# Reading a Nanobody Interface on a DUF1499 Domain, Change by Change

## The target, its site and the starting nanobody

The target is a DUF1499 domain-containing protein from an unclassified member of the Acidobacteriota, and the sequence shown may be one domain of it. Everything below about structure and binding was computed, not measured in an experiment.

Target sequence: MNSKATRLALLLLALGAIWAATAWPRINDVQTGRTPEYPDLRVHEYAASPEKVAQAIKDVLGRLPGWTLVGAGQGSAGHAIQALHETGFFVLKEEITIQIRREGGRTRVSVRSRSQTGPWDLGQNARNIRELLAALDAQVSS

The site lies mostly on strands, with a few loop residues at its edge. Target residues T68, V70 and L84 offer nonpolar surface. Around them sit charged residues: E86, E94 and E95 are negative, while K93 and R114 are positive. Q116 and T117, on a loop, add a polar border.

The binder is a nanobody, a single antibody domain that reaches its target through three loops, CDR1, CDR2 and CDR3. Its residues are numbered straight along the chain, not by an antibody scheme.

Starting nanobody: DVQLVESGGGLVQPGGSLRLSCAASESIVSKSYMAWYRQGPGEQRELVAVITISGSTFYADSVKGRFTISRDNAKNMVYLLMSNLRPEDTAVYYCNRLKKGPWGQGTQVTVSS

Backbone model:
Amino acid sequence: MNSKATRLALLLLALGAIWAATAWPRINDVQTGRTPEYPDLRVHEYAASPEKVAQAIKDVLGRLPGWTLVGAGQGSAGHAIQALHETGFFVLKEEITIQIRREGGRTRVSVRSRSQTGPWDLGQNARNIRELLAALDAQVSS
Amino acid sequence: DVQLVESGGGLVQPGGSLRLSCAASESIVSKSYMAWYRQGPGEQRELVAVITISGSTFYADSVKGRFTISRDNAKNMVYLLMSNLRPEDTAVYYCNRLKKGPWGQGTQVTVSS
Repeated sequence: MNSKATRLALLLLALGAIWAATAWPRINDVQTGRTPEYPDLRVHEYAASPEKVAQAIKDVLGRLPGWTLVGAGQGSAGHAIQALHETGFFVLKEEITIQIRREGGRTRVSVRSRSQTGPWDLGQNARNIRELLAALDAQVSS
Repeated sequence: DVQLVESGGGLVQPGGSLRLSCAASESIVSKSYMAWYRQGPGEQRELVAVITISGSTFYADSVKGRFTISRDNAKNMVYLLMSNLRPEDTAVYYCNRLKKGPWGQGTQVTVSS
């Protein structure tokens, strides 16, 4: 490998490293409506009752690969569902808390996804929230 | 391959207590979601308790408030303290990483008056 090809390869590696370092915020705890690094991740609202939305979330969790429902409860503030997520690739593991509350005749769903390890999630917590809420929107809106 | 050996089961009266132990053949307890499952006669295996890497714990509704999962990372051990036992807790108890196989032999817990 000549010196010009070596310099080009090193430049491309450096550009790739810069892109990777800027592709995702260096955080590991993401919550809808509370994480300014992800302004697109907002609380979702549904016309369906909190009970119907909670059941839809449990159904979605049963279908999504890598997700495990580990707890569900109901209190004066509404329903709470806890789940765990892991991928085989990168071995990333997250704890997810889902809050379901009735407000103003609508059901509001807030999702928090936080990493079990490390200070940087490589975007995984945001991907978790997007995946869950997209599947929930499809399930409830139909 | 990871081997998991459960122990500490036995016969106990209703209201009694038992502490189950799980020994893993490799250092995986600190790096994994660890879980206890149980399988009663003619039933499917069900998740009973989970401990996460960060130490958060989760329980099936049927055991919440009565069972406690814990671990010792240095010894590569997971425990299940079962108190106020009921006849419906009668099952073979298994330890594993969450949603993983293979399964060990389990340890029999029998709650009988």

In the starting model, the binder's Y33 in CDR1 lay against the target's L84, K93 and Q116, and its side chain hydrogen-bonded to the backbone of H85 and E94. In CDR2, T52 touched L84 and hydrogen-bonded to Q116, I53 covered K93, Q116 and T117, S56 hydrogen-bonded to E95, and F58 lay on V70, Q82 and E95. In CDR3, L98 met T68 and L84, K99 reached the backbone of W67, and K100 formed a salt bridge with E86. This design was the first lead.

## CDR1 and the two loops beside it

The first mutant combined S32T, Y33I and Y59R. According to the prediction, these changes made the binder far worse at holding the target, so the lead stayed as it was. Y33 had been a central contact, whereas S32 only grazed K93 and Y59 only grazed V70. The mutant gave no reliable pose, so there were no new contacts to compare. A likely factor is that isoleucine has no aromatic ring to lay over L84 and K93, though the three changes were not separated.

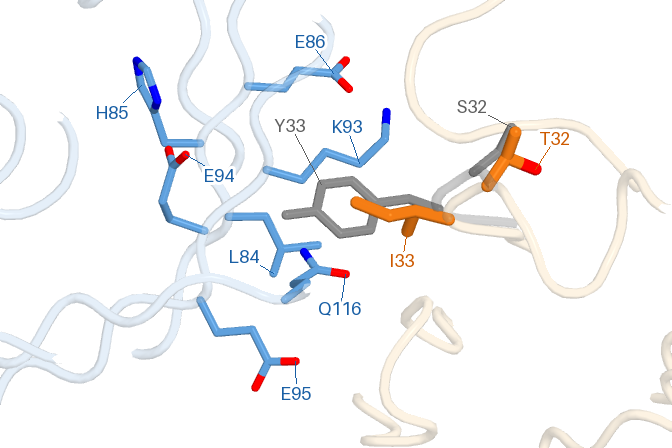
Y33I and S32T near target residues L84, K93, E94 and Q116, with the old side chains in gray, the new ones in orange and the target's residues in blue. Dashes in these pictures mark polar contacts in a single prediction; the text goes by what most predictions agree on, which may be fewer bonds.

The next mutant carried K31W, S56E and K99L. Relative to the current lead, it was a far poorer binder of the target by prediction, and it was set aside. K31 had made only slight contact with K93. S56 had hydrogen-bonded to E95, and K99 had held the backbone of W67 while resting on T68. Again the model settled on no dependable arrangement. One plausible problem is E56, which would bring a negative charge towards the negative E95.

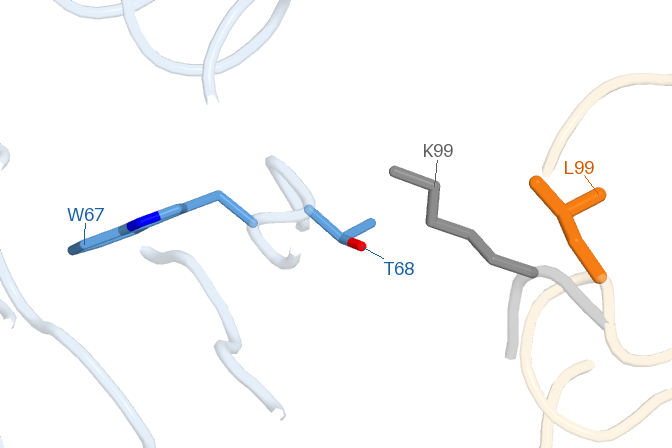
K99L beside target residues W67 and T68, with the variant laid onto the earlier design's pose.

Then came I53V, S56N and F58N together. For this variant, the interface with the target was predicted to bind far worse, and the lead did not change. The three original residues covered a broad stretch: I53 on K93, Q116 and T117, S56 at E95, and F58 across V70, Q82 and E95. No trustworthy pose showed what replaced them. Part of the cost may be that asparagine at 58 is small and polar where an aromatic ring had covered V70.

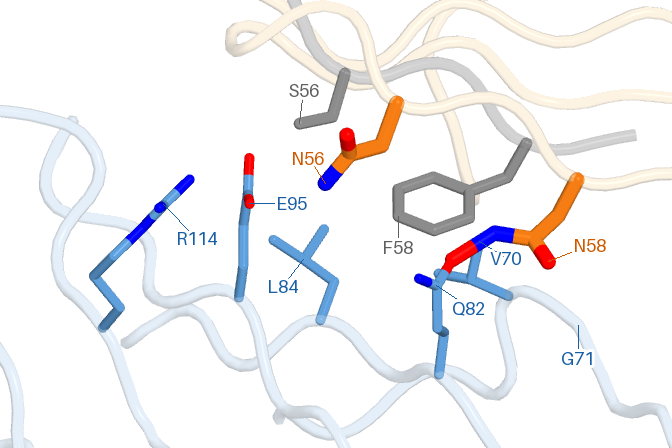
F58N and S56N near target residues V70, Q82, L84 and E95.

## Residue 58, across from V70, Q82 and E95

The following mutant paired K31R with F58L. According to the prediction, the pair made the binder far worse at holding the target, and the lead was kept. K31R preserved a positive charge at a residue that had made little contact. F58L kept a nonpolar side chain but gave up the ring that had lain on V70, Q82 and E95. The pose was too uncertain to read, but the missing ring is a reasonable suspect.

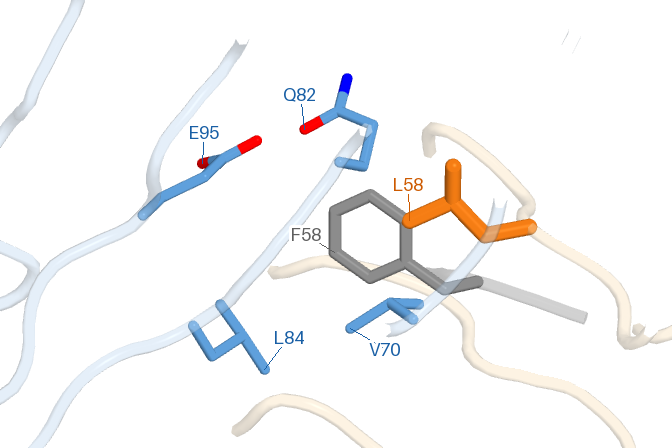
F58L near target residues V70, Q82, L84 and E95.

S54D and F58I were tried next. Relative to the current lead, this mutant was predicted to be a far poorer binder of the target, so neither change was carried forward. S54 had used its backbone to hydrogen-bond to Q116, and F58 had made its usual three contacts. Without a reliable pose, the fate of either is unknown. Isoleucine, like leucine, is nonpolar but not aromatic, which may again have mattered.

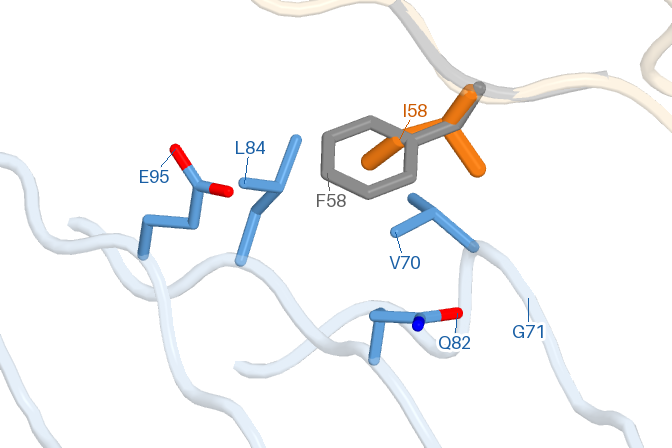
F58I near target residues V70, Q82, L84 and E95, with the variant laid onto the earlier design's pose.

Another mutant joined F58K to Y59N. For this variant, the interface was predicted to bind far worse, and the lead stood. Lysine could in principle be attracted to the negative E95, but no confident arrangement emerged to show such a contact. Y59 had only brushed V70. The likelier difficulty is that a charged, flexible chain is a poor substitute for a ring over nonpolar V70.

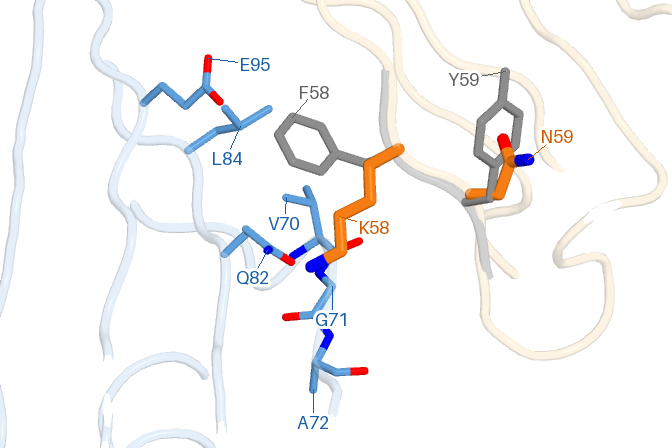
F58K and Y59N near target residues V70, Q82, L84 and E95, with the variant laid onto the earlier design's pose.

F58I returned, this time with T52M. According to the prediction, the combination made the binder far worse at holding the target, leaving the lead in place. T52 had touched L84 and hydrogen-bonded to Q116 from the centre of CDR2. The model once more offered no pose worth interpreting. Methionine lacks threonine's hydroxyl, so the bond to Q116 was probably lost along with the ring at 58.

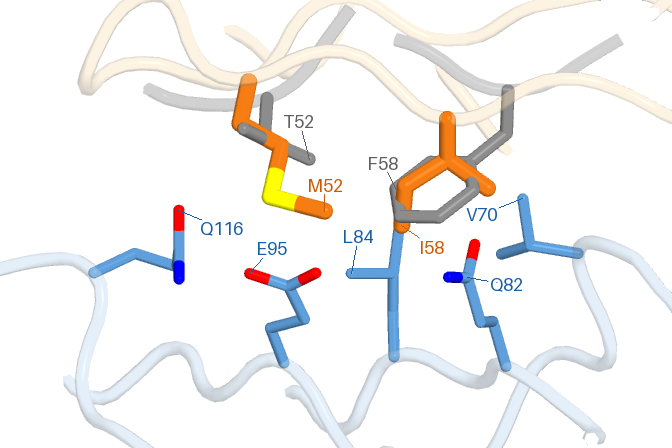
F58I and T52M near target residues V70, L84, E95 and Q116.

## CDR1 and CDR2 around K93 and Q116

The next mutant held S32N and I53L. Relative to the current lead, it was predicted to be a better binder of the target, and both changes were carried forward. N32 touched K93 only lightly, just as S32 had. L53 kept its backbone hydrogen bond to Q116 and its packing on K93, but no longer packed on Q116 or T117. The listed contacts therefore do not explain the gain, and it cannot be assigned to either change.

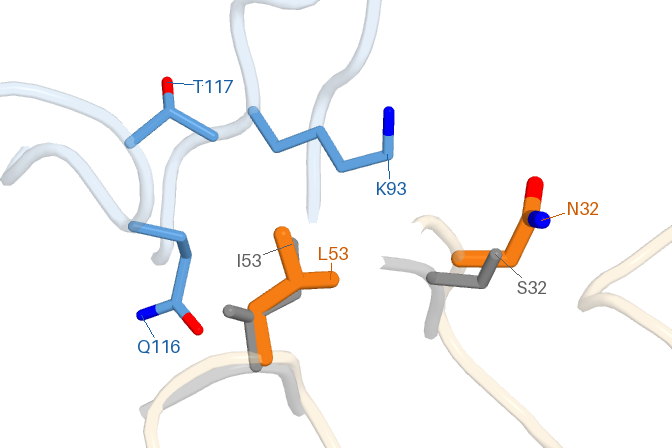
I53L and S32N near target residues K93, Q116 and T117.

On that new lead, Y33N and S54R were introduced. For this variant, the interface was predicted to bind worse, and the changes were dropped. The binder also settled in a different pose. Y33 had packed on L84, E86, K93 and Q116, but N33 merely grazed T68. S54 had bonded to Q116 through both backbone and side chain, whereas R54 turned to E86, packing on it and hydrogen-bonding to its backbone. Small, polar asparagine probably could not anchor the original pose as the ring had.

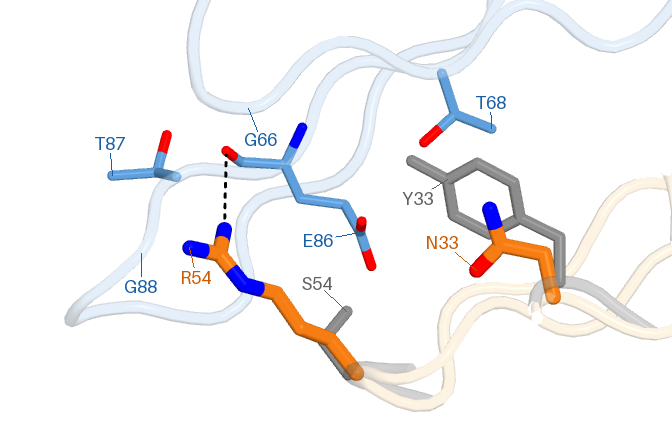
Y33N and S54R near target residues T68, E86 and T87, with the old binder laid onto the new pose.

K31G, Y33F and S54R came next as a set. According to the prediction, they made the binder better at holding the target, and all three joined the lead. G31 kept the backbone hydrogen bond to K93. F33 lost the tyrosine's bonds to the backbone of H85 and E94 but still packed on L84, E86, K93 and Q116. R54 packed on Q116 and kept a backbone bond to it, despite sitting near the like-charged R114. The retained ring at 33 plausibly preserved the main contact, though the source of the gain is not isolated.

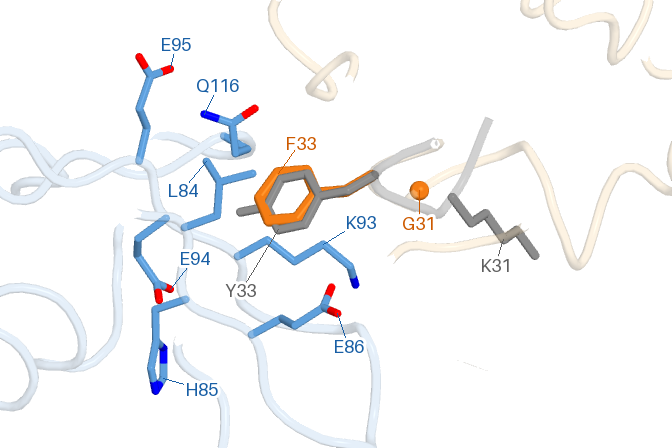
Y33F and K31G near target residues L84, E86, K93 and Q116.

The following mutant made G31S and V50P. Relative to the current lead, it was predicted to be a poorer binder of the target, so the lead was retained. S31 still hydrogen-bonded to K93 through its backbone. P50 packed on V70, where V50 had only skimmed V70 and L84, and L53 picked up packing on K93. These contacts look no poorer than before, so they do not account for the loss.

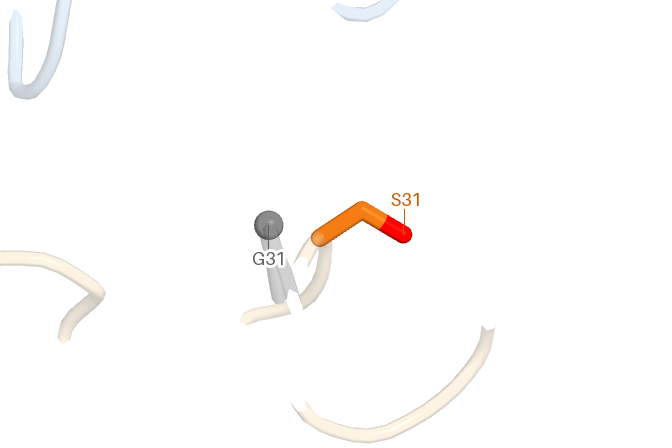
G31S in close-up, with no target residue close enough to be drawn.

## The CDR2 edge at E95

S56R and F58Y were then made together. For this variant, the interface was predicted to bind better, and both changes entered the lead. S56 had offered E95 a hydrogen bond; R56 packed on E95 and formed a salt bridge with it. Y58 kept F58's packing on V70, Q82 and E95 and added a hydrogen bond to E95. Opposite charges at 56 and E95 offer a sensible explanation, but Y58 may have contributed too.

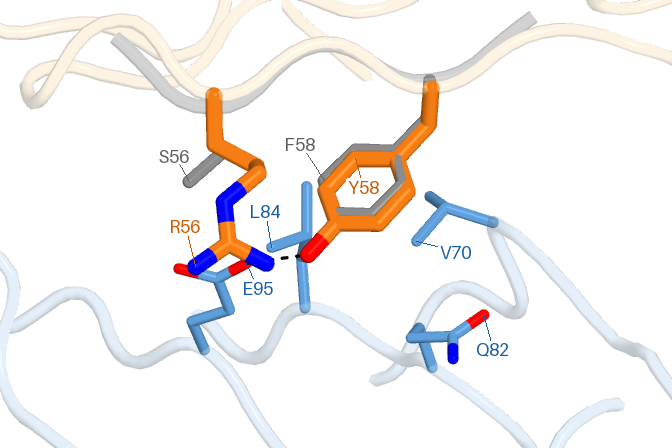
F58Y and S56R near target residues V70, Q82, L84 and E95.

Another mutant reversed three earlier changes at once, with G31K, F33Y and R54S. According to the prediction, this made the binder worse at holding the target, and the lead was unchanged. Y33 regained packing on E86 and a side-chain bond to the backbone of E94, and K31 kept its backbone bond to K93. S54, however, lost R54's packing on Q116 and its bond to the backbone of S115. Nearby, R56 and Y58 no longer packed on E95, and R56 came close to the like-charged R114. That weaker fit to E95 may explain the drop, but the three reversals were not tested apart.

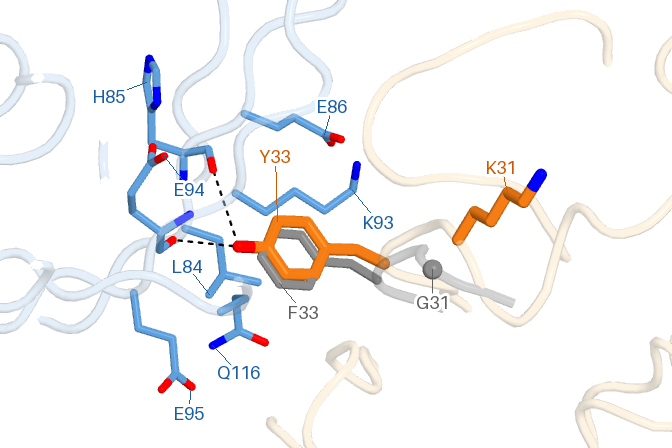
F33Y and G31K near target residues L84, E86, K93 and Q116.

## CDR2 and CDR3 over T68 and L84

L53M was next joined to L98K. Relative to the current lead, the mutant was predicted to be a far poorer binder of the target, and it was not adopted. M53 reproduced L53's contacts with K93 and Q116. K98, by contrast, held no steady contact where L98 had packed on T68 and L84. T52 also lost its contacts with L84 and Q116, and K99 no longer packed on T68. A charged side chain probably suits the nonpolar surface of L84 badly, although M53 has not been cleared of blame.

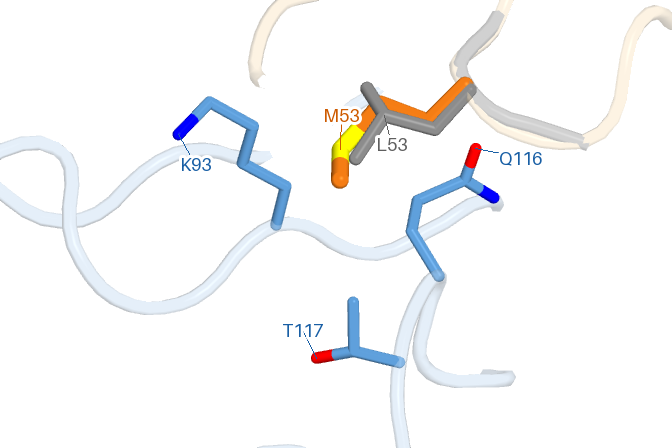
L53M near target residues K93, Q116 and T117.

T52V and L98F formed the next pair. For this variant, the interface was predicted to bind far worse, so the lead remained. V52 packed on L84 and Q116 but gave up the side-chain hydrogen bond to Q116. F98 still packed on T68 and L84, and K99 gained a bond to T68, while G31 lost its backbone bond to K93. Those lost bonds may have contributed, but the contacts do not clearly explain so large a fall.

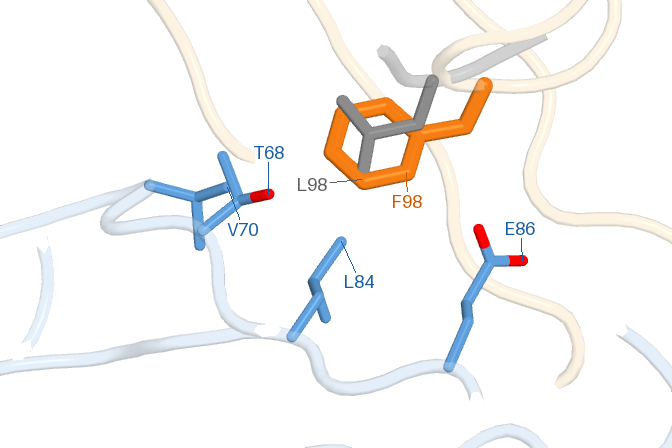
L98F near target residues T68, V70, L84 and E86.

## The complete interface

The overall best design was the lead that included S56R and F58Y. Compared with the starting nanobody, it carried K31G, S32N, Y33F, I53L, S54R, S56R and F58Y, and it was predicted to bind far better.

Best design: DVQLVESGGGLVQPGGSLRLSCAASESIVSGNFMAWYRQGPGEQRELVAVITLRGRTYYADSVKGRFTISRDNAKNMVYLLMSNLRPEDTAVYYCNRLKKGPWGQGTQVTVSS

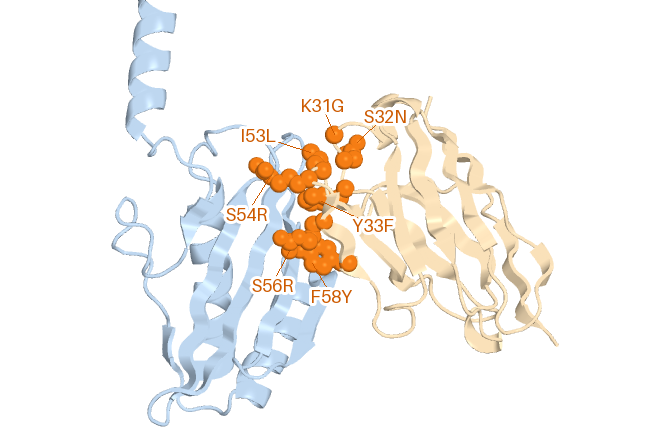
The whole complex, with the target in pale blue, the binder in pale orange and the side chains that differ from the start as orange spheres.

## What this target wants from a binder

The predictions favor an aromatic residue at binder position 33, set against the target's L84, K93 and Q116. Phenylalanine sat in the best design and tyrosine in earlier leads, while mutants with isoleucine or asparagine fared worse. Position 58 also favors a ring, over V70, Q82 and E95: tyrosine and phenylalanine both appeared in leads, whereas every mutant with asparagine, leucine, isoleucine or lysine there was predicted to be far worse. All had companion changes, so the pattern is suggestive rather than proven.

At 56, arginine suits the negative E95, and glutamate is best avoided. Position 54 accepts arginine alongside F33, but its nearness to R114 is a possible cost. Keep leucine at 53 and threonine at 52, where the hydroxyl can bond to Q116. Keep leucine at 98 against T68 and L84; lysine and phenylalanine both appeared in much poorer mutants, though never alone. Glycine at 31 is the favored choice, on evidence that always came from combinations. K99, which holds the backbone of W67, also seems worth keeping. In short, the predictions favor rings over the nonpolar surface, a positive charge facing E95, and polar contacts along Q116.